User: The target is a phospho-sugar glycosidase domain-containing protein from Bacillota.

Target sequence: MITLNMVDDIIISNCYPSAQELAELKDLDCQLVTFDVQSLIELPKIEKKILFEELHFHRGDINEYMIRSTQSRVKYKGYHFDVLHTPEIIHKGDIVIESSEYGHYAGELQIALKDMKNSGMSNVVGRIKDEEIMILDYIKPWQKFRLREIKESTCCI

Starting minibinder sequence: MREMIKKLMKRAAKMMKELMKEMAKAKTKEELEEVKKEIRKQEKLFPAILRNADSISNKKEKKEWRKEINAQRKMFREEFRDRLRKVEKRI

Here is the predicted structure of the unmutated complex.
Amino acid sequence: MITLNMVDDIIISNCYPSAQELAELKDLDCQLVTFDVQSLIELPKIEKKILFEELHFHRGDINEYMIRSTQSRVKYKGYHFDVLHTPEIIHKGDIVIESSEYGHYAGELQIALKDMKNSGMSNVVGRIKDEEIMILDYIKPWQKFRLREIKESTCCI
Amino acid sequence: MREMIKKLMKRAAKMMKELMKEMAKAKTKEELEEVKKEIRKQEKLFPAILRNADSISNKKEKKEWRKEINAQRKMFREEFRDRLRKVEKRI
């Protein structure tokens, strides 16, 4: 019997997934992708924890603009997410934590897959290291991921 | 994870091949420096691939993947050096 502790949040829309779909879901459930992220602003402690300490997964929705990680919305329900940093353009590879102005979506972490306009309610809090942005092209629905804060002592090459 | 690593390595090899071709077309030192910057940027993908291979729980499989990734990284660096010498003599 496989362990269910990593499967609880996987949502399968079809009643009869193919053998290939089942194998892909099992492979994703056993793996973690980590991105190096540059922090763009100073964050309150809880929001920094959402960004760098929480485990995230790609919610399975088809959305060409964003990867959505919704667990922080539930875990930190009741916390007020101030509007902090809302540049006019959200760029591919930017990381967003939604402000409380977004209502029910407050505290949700998102990763931009394309450039888009900011409603004025989405805090751009970090950015994936430029050379890693292409990895976003290979992230599948339900993939677990974590964000790691860049430290200056990178010396390779 | 295994399938993602394969796809990333294949894409890295394709981008490396294309950038080596662009380096060979460089006619000025400025053009060469632009391509060198892009080649060095793409080489930094290998540390990211290695970091993600570390999530593989089977120790033998993880070691095999790290060895393969590092071997490709080494081949990329050697080919870059060899081709760079040829271009620098020409311009």

Model: Every structure and binding outcome here is a computed prediction, not a measurement.

User: Should replacing the binder's Leu8 with Ile make it bind worse than the starting design?

Model: No, it is predicted to bind better. In the first helix, both side chains rest against the target's Met134, Ile135 and Tyr138. Ile branches closer to the backbone and may fit this hydrophobic patch more snugly, though the contacts don't show why it helps. This variant becomes the working design.

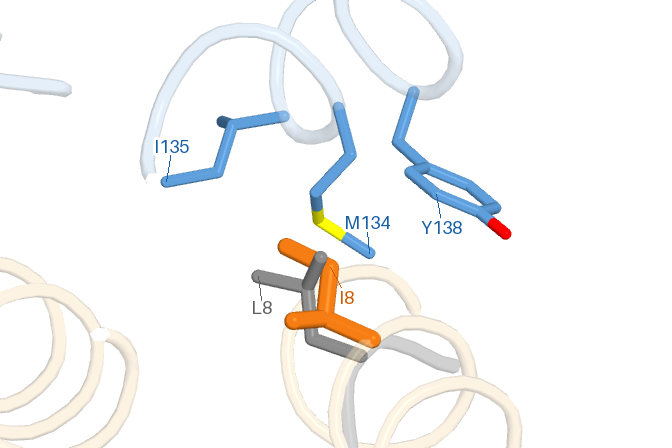
Leu8 to Ile beside the target's Met134, Ile135 and Tyr138, with the old side chain gray, the new one orange and target residues blue. These views use one predicted model apiece and draw its polar contacts as dashes; some don't hold up in repeat predictions, and the text doesn't count them.

User: Do Met1 to Thr, Lys41 to His and Asn52 to Phe improve complementarity with the target?

Model: No, predicted binding worsens sharply, and the complex cannot be modelled reliably. Binder Met1 had touched target Gln31, and binder Lys41 target Asp130. Asn52, in the binder's second helix, had hydrogen-bonded to the backbone of target Thr34. A Phe side chain cannot make that bond, but the other replacements may share the blame.

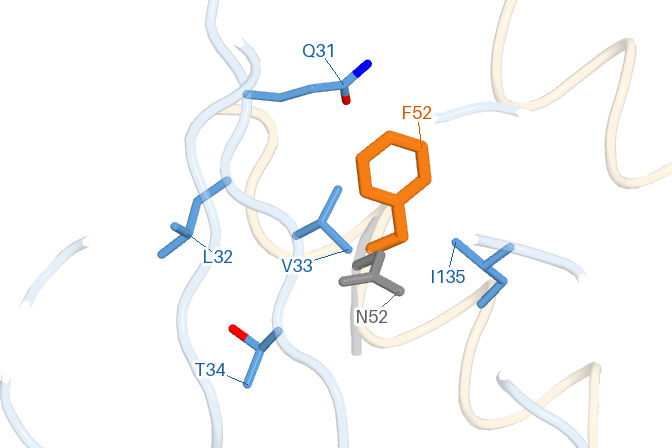
Asn52 to Phe, with target residues Gln31 to Thr34 and Ile135.

User: Any binding benefit from Lys7 to Arg, Arg11 to Met and Arg51 to Lys?

Model: None. They are a major predicted liability, leaving no dependable placement. Binder Lys7 and Arg11 had leaned on target Tyr138, with Arg11 also forming a salt bridge to target Asp137. Binder Arg51 had paired with the target's Asp36 and Glu132 and bonded to its Thr34 backbone. Met has no charge, and Lys lacks Arg's broad hydrogen-bonding head, so either could matter.

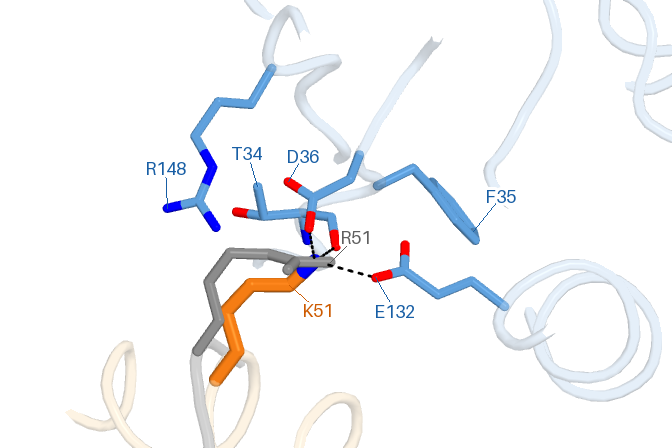
Arg51 to Lys, with the target's Thr34, Phe35, Asp36, Glu132 and Arg148.

User: Do Ile8 to Asp, Ala48 to Pro and Arg51 to Gly give better affinity than the working design has?

Model: No, predicted affinity is far poorer, and the binding position is uncertain. Asp brings charge to the hydrophobic patch, Pro may distort the second helix where it meets target Glu132, and Gly removes the salt bridges of binder Arg51. Their effects cannot be separated.

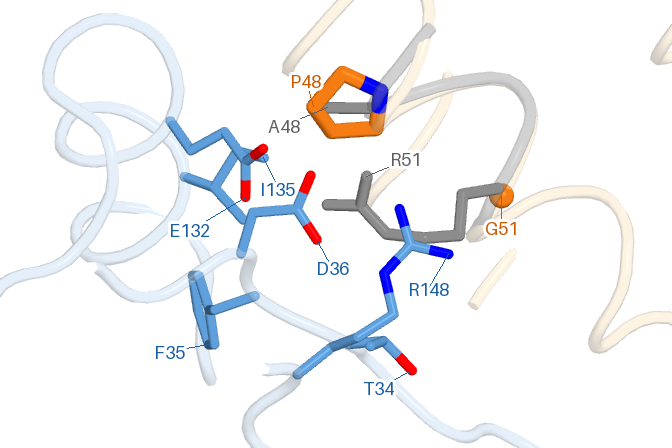
Arg51 to Gly and Ala48 to Pro laid onto the earlier design's pose, near the target's Thr34, Asp36, Glu132 and Ile135.

User: Should Ala48 to Asn alone bind worse than the working design?

Model: Yes, it is predicted to be worse, with no trustworthy model of the complex. The binder's small Ala48 had nestled against target Glu132. A larger, polar side chain probably fits poorly there, and Asn also favors helices less than Ala does.

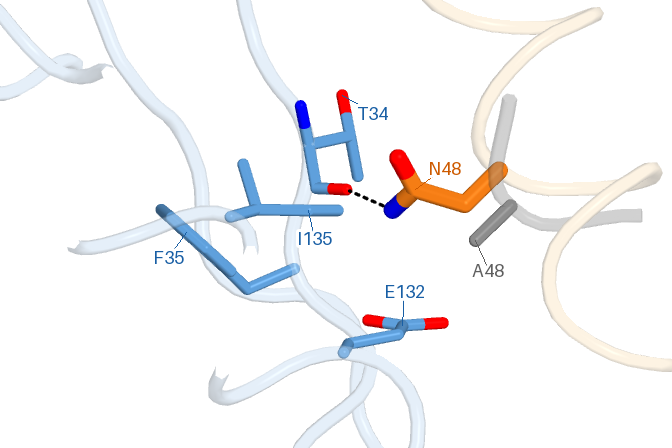
Ala48 to Asn, with the target's Thr34, Phe35, Glu132 and Ile135.

User: Is the interface more complementary with Met4 to Phe, Ile8 to Met and Leu45 to Asn?

Model: No, modelled binding is much worse, and the binder has no clear placement. Its Met4 had covered the target's Val33 and Tyr138, while its Ile8 and Leu45 shared the target's Met134 and Ile135. The variant reshapes this hydrophobic cluster and adds a polar group, so no single cause stands out.

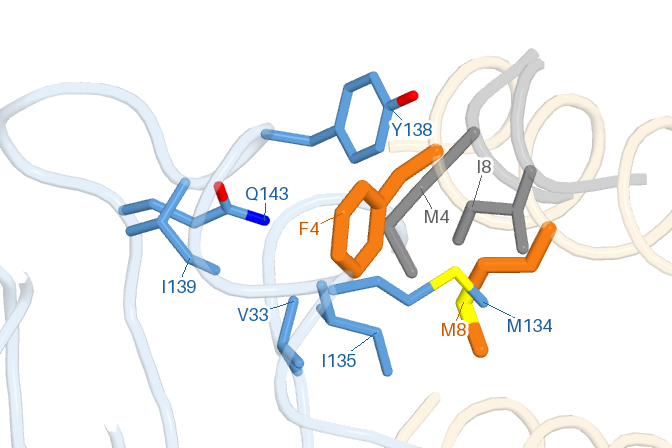
Met4 to Phe and Ile8 to Met, near the target's Val33, Met134, Ile135 and Tyr138.

User: Does binding gain anything from Lys41 to Gln, Ser55 to Gly and Lys59 to Pro?

Model: Yes, there is a predicted benefit. Binder position 41 trades contact with target Asp130 for a hydrogen bond to target Glu131. Where binder Ser55 had bonded to the backbone of target Leu32, Gly55 makes a backbone-to-backbone bond. Nearby, the binder's Asn52 and Ile56 gain contacts with target Gln31, and its Ser57 bonds to the backbone of target Cys30. Position 59 makes no lasting contact either way. Gly may let the end of the second helix settle closer, but the gain belongs to the set, and all three enter the working design.

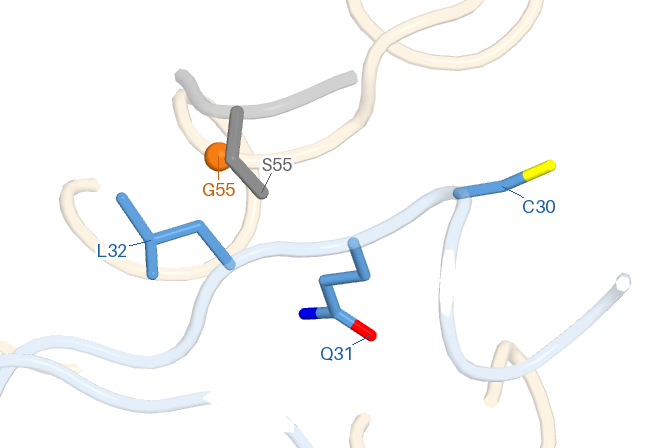
Ser55 to Gly, with the target's Cys30, Gln31 and Leu32.

User: Is affinity higher with Ile5 to Gln, Lys7 to Ile and Arg51 to Ile?

Model: No, it is predicted to be far lower, with no credible binding position. Binder Ile5 had only grazed target Gln31, and binder Lys7 had rested on target Tyr138. Ile51 cannot form Arg's salt bridges to the target's Asp36 and Glu132, which makes it a likely contributor, though it is not tested alone.

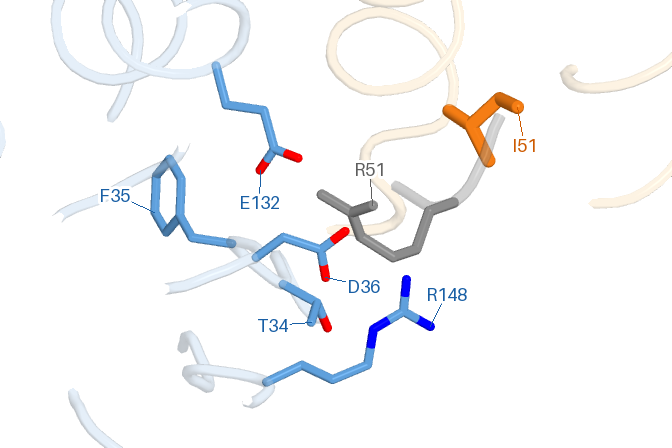
Arg51 to Ile laid onto the earlier design's pose, with the target's Thr34, Phe35, Asp36, Glu132 and Arg148.

User: Would you expect weaker binding from Ile5 to Leu, Lys27 to Arg and Gly55 to Ala?

Model: Yes, the prediction is much weaker than for the working design. The binder's Leu5 and Arg27 make no stable target contact. Its Ala55 loses the backbone bond to target Leu32, and its Asn52 and Ser57 lose their bonds to the target's Gln31 and Cys30, respectively. That points toward position 55 without isolating it.

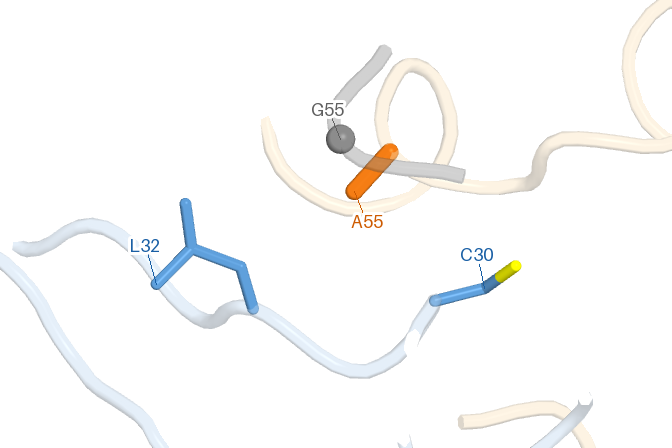
Gly55 to Ala, with the target's Cys30 and Leu32.

User: Do Arg2 to Gln, Ile8 to Leu and Leu45 to Lys improve the fit?

Model: No, computed binding worsens greatly, and no reliable complex emerges. Binder Gln2 cannot keep the salt bridge to target Asp27, and binder Lys45 brings charge to the target's hydrophobic Met134 and Ile135. Leu8 only restores the starting residue, so the other two are stronger suspects.

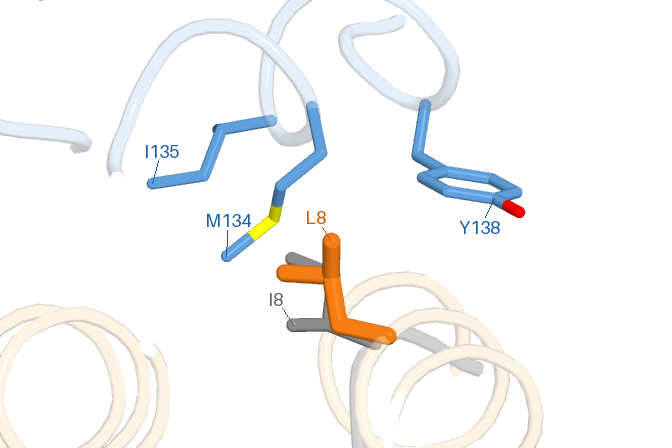
Ile8 to Leu, with the target's Met134, Ile135 and Tyr138.

User: Any benefit from Gly55 to Ala by itself?

Model: None. It is a large predicted liability on its own. Binder Ala55 merely brushes target Leu32, without the backbone bond. The binder's Asn52 and Ile56 lose their contacts with target Gln31, and its Arg2 loses target Asp27, while its Met1 gains a bond to target Gln31. Even a methyl group seems to disturb the close backbone approach that Gly allows.

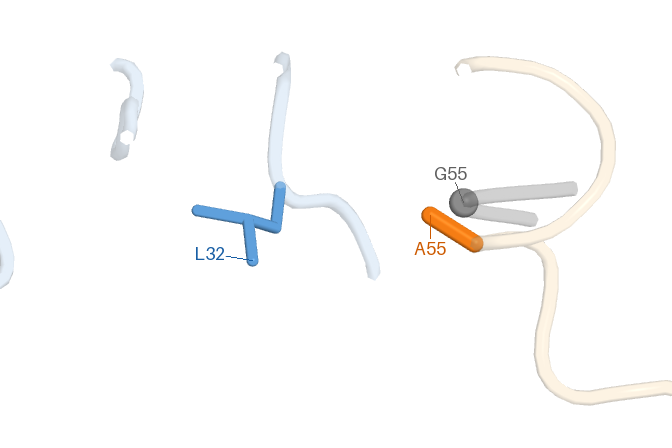
Gly55 to Ala, with the target's Leu32.

User: Does Glu43 to Tyr give better affinity than the working design has?

Model: Yes, predicted affinity is better. Neither residue at this second-helix position holds a consistent target contact in this comparison, so the contacts don't explain the gain. Removing a negative charge might help near an acidic surface. Tyr43 joins the working design.

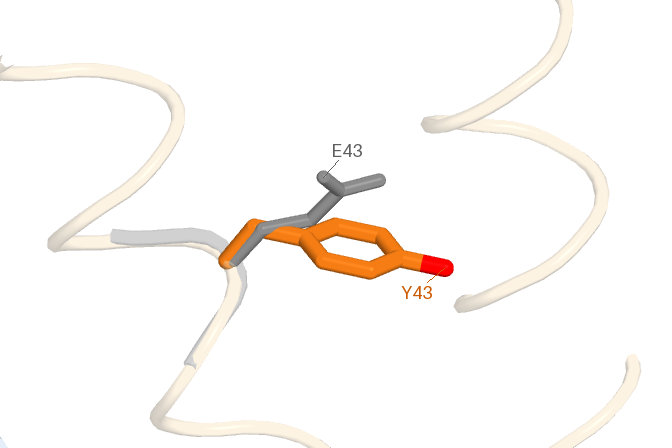
Glu43 to Tyr, with no target residue near enough to draw.

User: Should the variant with Lys7 to Asn, Ile49 to Leu and Phe80 to Tyr bind worse?

Model: No, the prediction is that it binds better. Binder Asn7 lies against target Tyr138 as Lys did, so that contact needs no positive charge. Binder positions 49 and 80, in the second and third helices, have no regular target contact before or after. The source of the gain is unclear, and all three are carried forward.

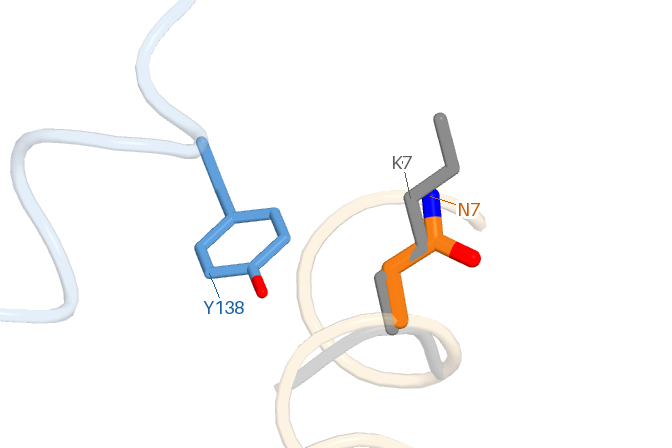
Lys7 to Asn, with the target's Tyr138.

User: Does Leu45 to Gly improve complementarity?

Model: No, predicted binding falls steeply. Binder Leu45 had covered the target's Met134 and Ile135, whereas Gly only skims target Glu131. It probably leaves a gap in the hydrophobic cluster and may loosen the helix. A need for nonpolar bulk here also fits the variants containing Asn45 and Lys45.

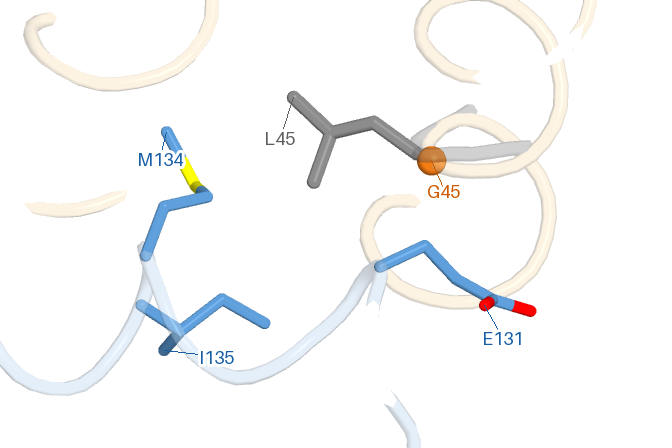
Leu45 to Gly, with the target's Glu131, Met134 and Ile135.

User: Is there a binding benefit from Met4 to Lys?

Model: No, it carries a heavy predicted cost. Binder Met4 had rested on the target's Val33 and Tyr138. With Lys, the binder sits differently, and residue 4 forms a salt bridge to target Glu101. The original nonpolar site probably suits a charge poorly, and the new pairing does not compensate.

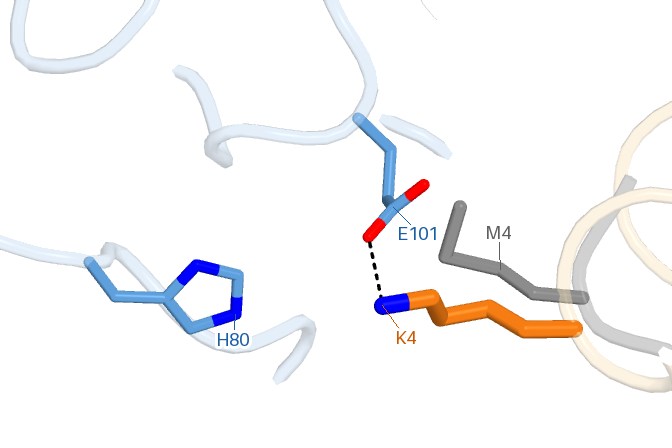
Met4 to Lys, with the old binder laid onto the new pose near the target's His80 and Glu101.

User: Does Lys62 to Arg raise affinity?

Model: No, predicted affinity is about equal. This position in the binder's third helix keeps its charge and makes no persistent target contact with either residue. The working design keeps Lys62.

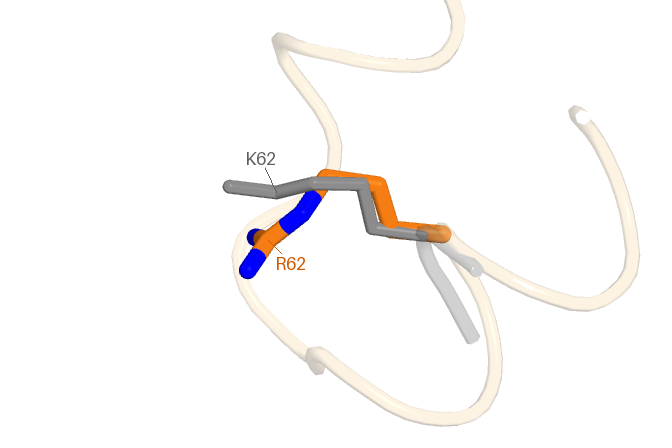
Lys62 to Arg, with no target residue near enough to draw.

User: Should Arg2 to Tyr bind worse than the working design?

Model: Yes, it is expected to bind worse. By now binder Arg2 only grazes target Asp27, and Tyr makes similarly faint contact with target Gln31. Lost charge attraction may contribute, but such light contacts explain little. Arg2 stays.

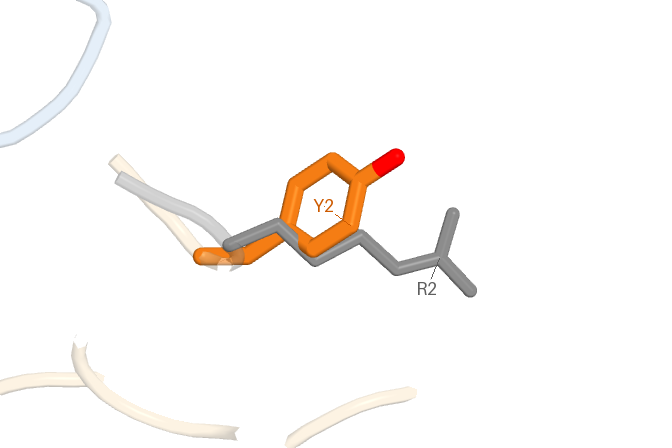
Arg2 to Tyr, with no target residue near enough to draw.

User: Which design is best overall, and what does this target want from a binder?

Model: The best carries Lys7 to Asn, Leu8 to Ile, Lys41 to Gln, Glu43 to Tyr, Ile49 to Leu, Ser55 to Gly, Lys59 to Pro and Phe80 to Tyr. It is predicted to bind far better than the starting design, with a confidently modelled interface.

Its sequence is: MREMIKNIMKRAAKMMKELMKEMAKAKTKEELEEVKKEIRQQYKLFPALLRNADGISNPKEKKEWRKEINAQRKMFREEYRDRLRKVEKRI

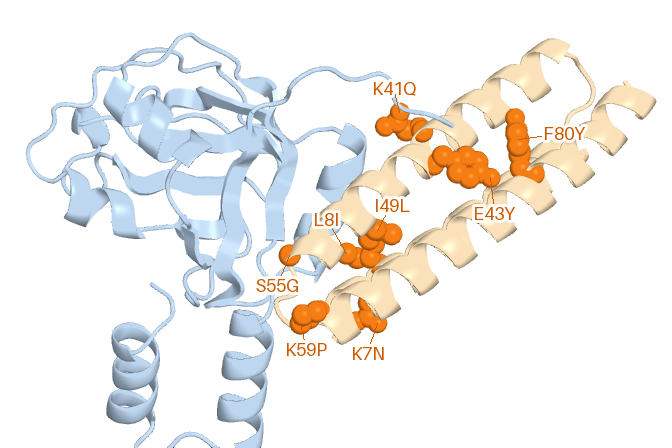
The final complex, with the target pale blue, the binder pale orange and side chains that differ from the start as orange spheres.

The predictions favor a hydrophobic center, with the binder's Met4, Ile8 and Leu45 covering the target's Val33, Met134, Ile135 and Tyr138. Around it, they favor binder Arg11 pairing with target Asp137, binder Arg51 pairing with target Asp36 and Glu132, and the binder's Asn52 and Gln41 hydrogen-bonding to the target's Thr34 backbone and Glu131, respectively. These polar positions change only in groups, so their individual importance is less certain.

Close approaches favor small binder residues: Ala48 against target Glu132, and Gly55 for backbone bonding with target Leu32. Binder Tyr43 is also favored, and in the final model it joins binder Arg40 against target Ile157. The predictions argue against charge or lost bulk in the hydrophobic center, against crowding binder positions 48 and 55, and against trading its Arg2 for Tyr.